Biochemist: The target is a serine aminopeptidase S33 domain-containing protein from Bacillaceae, possibly a single domain of it: MHIRPAKELFLKGNDKGILLLHSYTSHTRDMKKLAEYLNKQIDCTCYVPLFNGHGEQSESLLTTTIHDWWKDVQEAYDFLQTQGVKKISVIGLSVGGIFTLKLAQEKPIDRLIVMSVPKDRTP

The starting binder is this nanobody: QVQLQESGGGLVQAGGSLRLSCAASGRTDRLVLMGWFRQAPGKEREFVAAISWDLNRIKYVDSVKGRFTISRDNSKNTVYLEMNSLKPEDTAVYYCGADEIYVTGATEEEDYDYWGQGTQVTVSS

Where do they meet?

Structural biologist: The site centres on the target's L9–L11 strand and its flanking loops, with K32, E36, D43, Y47, F79 and Q83 nearby. The nanobody's CDR3 pairs backbone to backbone with target E8 and F10, CDR2 covers target F10, Y47 and F79, and CDR1 lies by target K12. Numbering is sequential along each chain and follows no antibody scheme. All structures and binding effects here are predictions, not experimental findings.

Biochemist: What happens with L31T in CDR1 and T104I in CDR3?

Structural biologist: Predicted affinity is much lower. Binder L31 only grazes target K12, but T104 rests against target K7 and hydrogen-bonds to E8's backbone through both its main chain and its hydroxyl. Isoleucine lacks that hydroxyl, a plausible cost, though the mutant has no reliable pose to inspect.

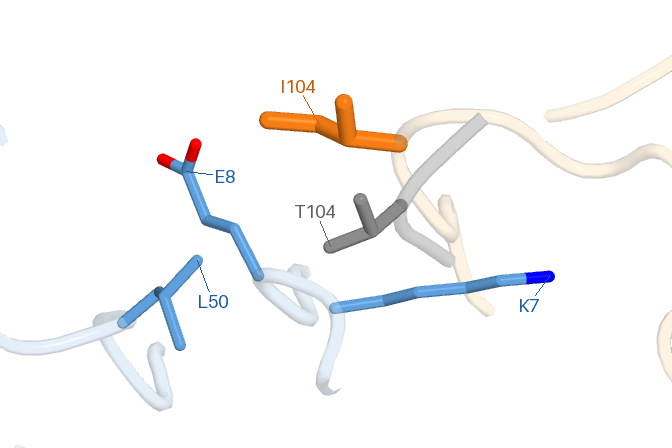
T104I is shown with the old side chain gray, the new one orange, and target K7, E8 and L50 blue. These views use one predicted model apiece and draw its polar contacts as dashes; the text goes by what most predictions agree on, which may be fewer bonds.

Biochemist: How about R30P in CDR1, with D54Y and R57Y in CDR2?

Structural biologist: This mutant has far lower predicted affinity. Binder R30, D54 and R57 form salt bridges with target D43, K12 and E8, respectively. The substitutions remove all those charges, which may explain why no convincing complex emerges.

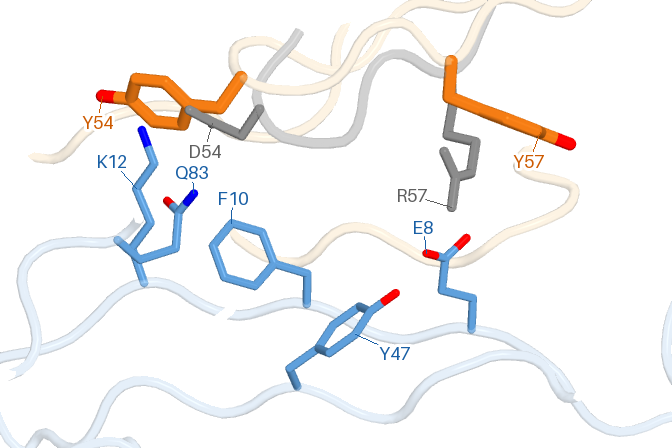
D54Y and R57Y are overlaid on the parent's pose near target E8, F10 and K12.

Biochemist: And L31I with Y102K in CDR3?

Structural biologist: Predicted affinity is sharply lower. Binder L31 is peripheral, whereas Y102 lies against target E8 and pairs with F10's backbone. Lysine could make the same backbone bond, so I suspect the lost ring matters, but the mutant's placement is uncertain.

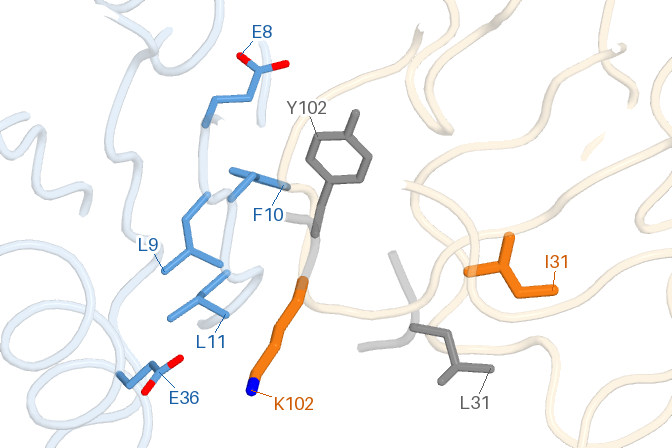
Y102K and L31I appear with target E8, L9, F10 and L11.

Biochemist: What do V103I and T104S do in CDR3?

Structural biologist: They give higher predicted affinity, and this mutant becomes the parent sequence. Binder I103 touches target K7 and L9 as valine does, with an extra carbon to bury. S104 preserves threonine's hydrogen bonds to target E8, while its packing shifts from K7 to E8. The fit may be snugger, though neither substitution can be credited alone.

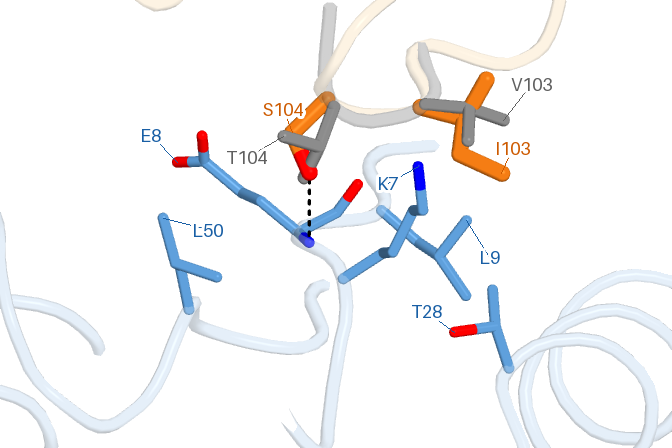
T104S and V103I are shown beside target K7, E8 and L9.

Biochemist: What about D29E in CDR1, plus W53L and D54N in CDR2?

Structural biologist: Predicted affinity is higher, so all three join the parent sequence. Binder position 54 trades its salt bridge with target K12 for a hydrogen bond to Q83 and packing against F79, still touching F10. A neutral amide may suit that aromatic patch better than a carboxylate. Binder E29 skims target K12 as D29 does, while L53 loses tryptophan's faint contact there. Target F10 also gains contact with binder Y102 and loses it with L55.

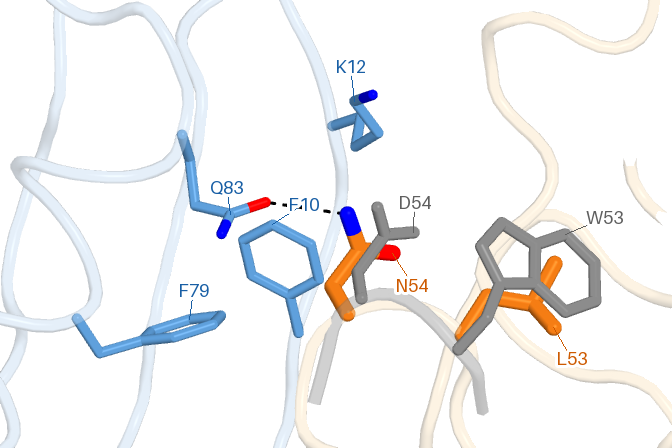
D54N and W53L appear with target F10, K12, F79 and Q83.

Biochemist: And N56P in CDR2 with E100R in CDR3?

Structural biologist: The pair has higher predicted affinity and is carried forward. The contacts don't explain why. Binder position 56 makes no lasting contact either way, and R100 brushes target F10 and L11 as glutamate does, adding only a graze of K12. Binder R30 even loses a hydrogen bond to target K12's backbone. Proline might stiffen CDR2, but that is conjecture.

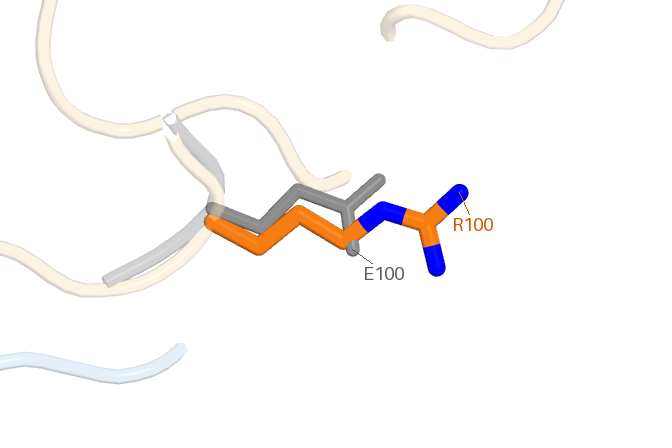
E100R is shown with no target residue close enough to draw.

Biochemist: What comes of R30S with R100L?

Structural biologist: Much lower predicted affinity, with no dependable pose. Binder R30 lies against target K12 and G13 and pairs with D43, whereas R100 hardly engages. Serine's lack of reach and charge is the likelier cause, though leucine may contribute.

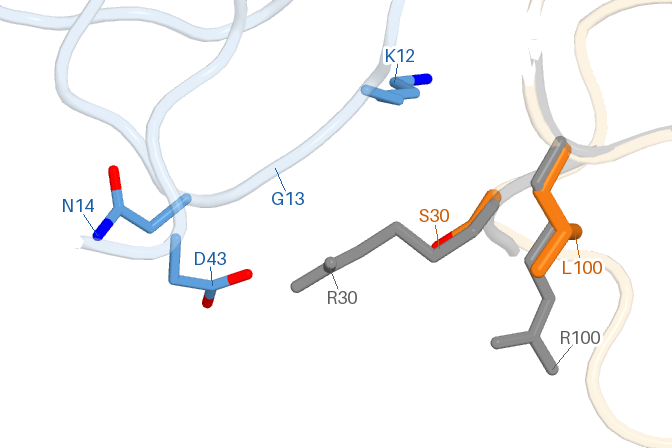
R30S and R100L are overlaid on the parent's pose with target K12, G13 and D43.

Biochemist: How does E29F fare with E110D in CDR3?

Structural biologist: Predicted affinity is lower, so the parent sequence stays. Binder F29 replaces a glancing contact with packing and a main-chain hydrogen bond to target K12, while position 110 has no steady contact before or after. Binder R30 stops packing against target K12 and G13, and binder Y102 against target E8. Those losses may outweigh the gains, which also include binder R30 bonding to target K12's backbone, V32 touching that lysine, and I101 pairing with target F10's backbone.

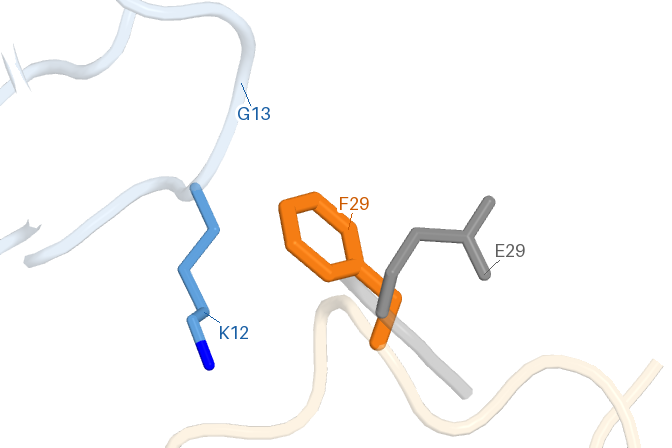
E29F is shown beside target K12 and G13.

Biochemist: What about L55F in CDR2, with Y102E and I103T?

Structural biologist: Predicted affinity is far lower, and the binding geometry is unresolved. In the parent sequence, L55 meets target Y47 and F79, Y102 meets target E8 and F10, and I103 meets target K7, L9 and K32. Phenylalanine could crowd its patch, glutamate could repel E8, and threonine offers less nonpolar surface.

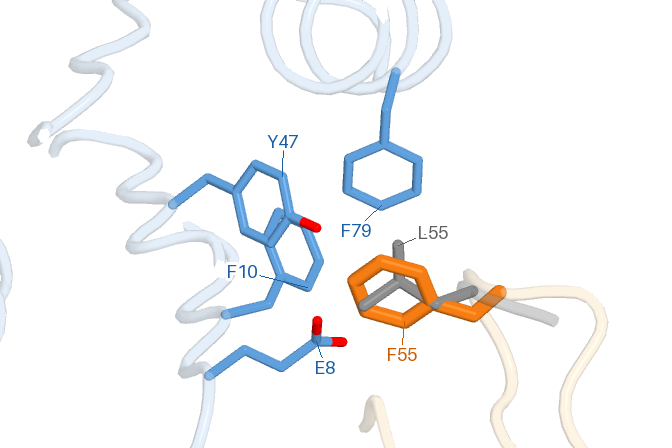
L55F appears with target E8, F10, Y47 and F79.

Biochemist: And E29R, R57E and Y102W together?

Structural biologist: That mutant's predicted affinity is much lower. R57E turns the binder's salt bridge with target E8 into a likely repulsion, and tryptophan may be too large for tyrosine's place against target E8 and F10. Binder E29 has little contact to lose. Without a trustworthy pose, these remain inferences.

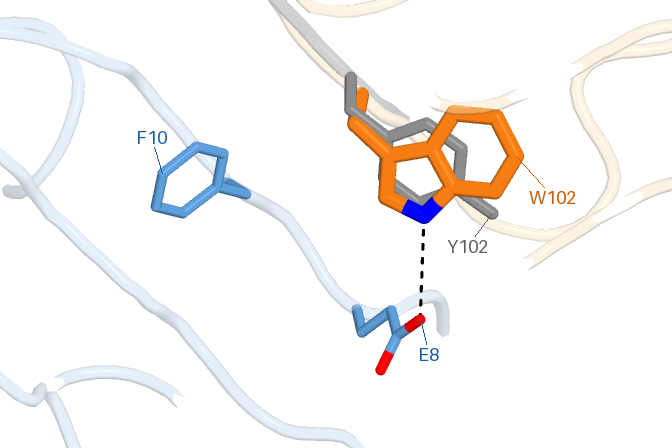
Y102W is shown with target E8 and F10.

Biochemist: What follows from L55R, I103F and S104R?

Structural biologist: A far lower predicted affinity, and no well-defined complex. Arginine at binder 55 would bring charge to leucine's aromatic partners, and phenylalanine may overfill isoleucine's space. Arginine at binder 104 removes the hydroxyl that bonds to target E8 and would put positive charge near target K7.

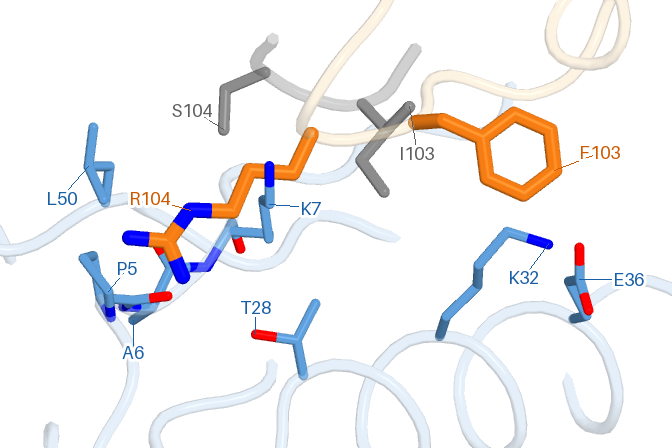
S104R and I103F are overlaid on the parent's pose near target A6, K7 and K32.

Biochemist: How about R57Q with I103L?

Structural biologist: Predicted affinity is much lower. Glutamine cannot keep binder R57's salt bridge to target E8. Leucine is as hydrophobic as isoleucine but branches differently, so it may sit less well against target K7, L9 and K32. Either could be responsible, and the mutant cannot be placed reliably.

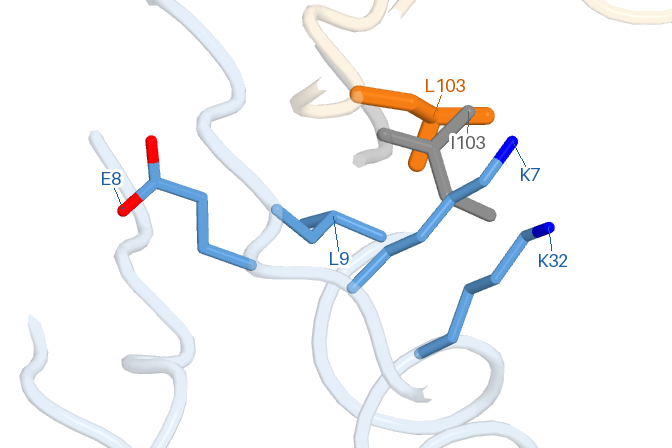
I103L appears with target K7, E8, L9 and K32.

Biochemist: What do R30Y and Y102N do?

Structural biologist: They leave predicted affinity far lower and the pose in doubt. Tyrosine at binder 30 offers bulk but no charge for target D43. Asparagine at binder 102 probably covers less of target E8 and F10 than the original ring.

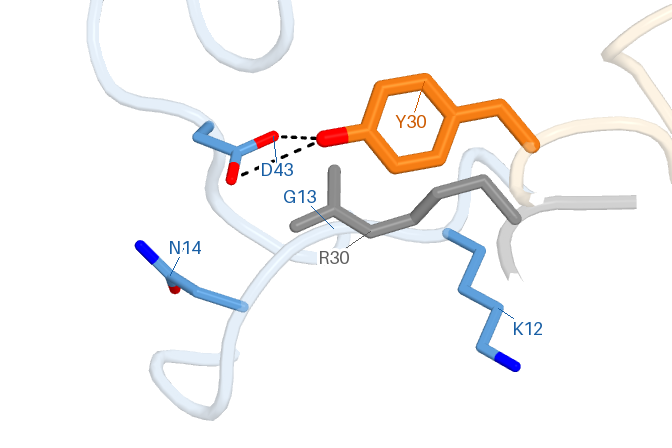
R30Y is shown with target K12, G13, N14 and D43.

Biochemist: And N54V, L55F and Y102I?

Structural biologist: Predicted affinity is lower by a wide margin. Valine cannot make binder N54's hydrogen bond to target Q83. The other substitutions reshape the surfaces meeting target Y47, F79, E8 and F10. No clear pose results, which suggests that hydrophobicity alone is not enough here.

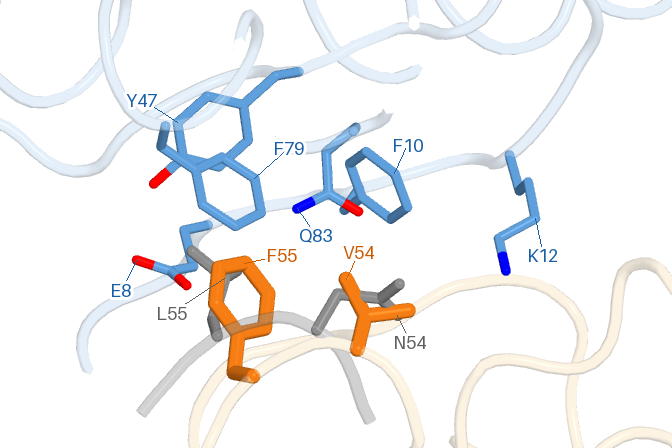
L55F and N54V appear with target F10, Y47, F79 and Q83.

Biochemist: What about L55I with Y102R?

Structural biologist: This pair gives much lower predicted affinity. Isoleucine moves the branch point of the side chain facing target Y47 and F79, and arginine replaces the ring over target E8 and F10 with a flexible, charged chain. A possible attraction to E8 apparently does not compensate, though the new arrangement is uncertain.

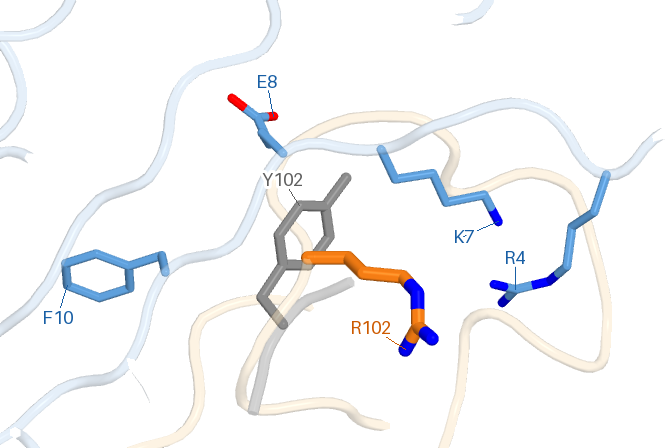
Y102R is shown with target R4, K7, E8 and F10.

Biochemist: Which design comes out best overall?

Structural biologist: The one carrying D29E, W53L, D54N, N56P, E100R, V103I and T104S. Its predicted affinity is far higher than the starting nanobody's, and its interface is modelled with confidence. Its sequence is: QVQLQESGGGLVQAGGSLRLSCAASGRTERLVLMGWFRQAPGKEREFVAAISLNLPRIKYVDSVKGRFTISRDNSKNTVYLEMNSLKPEDTAVYYCGADRIYISGATEEEDYDYWGQGTQVTVSS

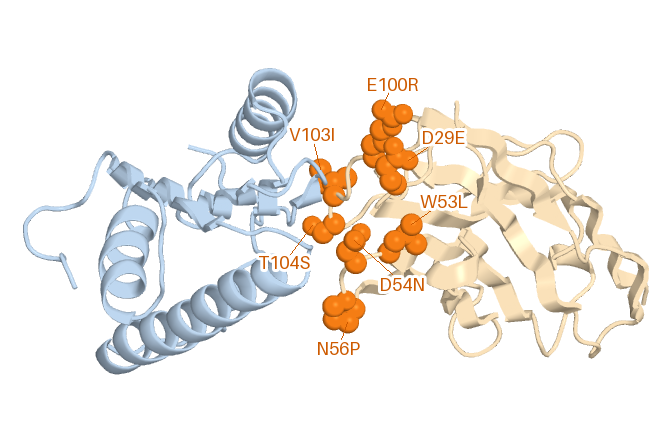
The whole final complex shows the target in pale blue and the binder in pale orange, with side chains that differ from the start as orange spheres.

Biochemist: So what does this target want from a binder?

Structural biologist: The predictions favor a CDR3 that pairs with the backbone of target E8 and F10. Along it, binder I101 meets target L11 and E36, tyrosine at 102 covers target E8 and F10, isoleucine at 103 fits against target K7, L9 and K32, and a small hydroxyl side chain at 104 bonds to E8's backbone.

On the target's aromatic patch, they favor binder V32 against F10, leucine at 55 against Y47 and F79, and asparagine at 54 reaching target Q83. Binder arginines at 30 and 57 supply salt bridges to target D43 and E8.

They disfavor removing those arginines, replacing binder L55 or Y102, putting bulky residues at 54 or 104, or using leucine, phenylalanine or threonine at 103. Every mutant combines substitutions, so these preferences for individual positions are inferred.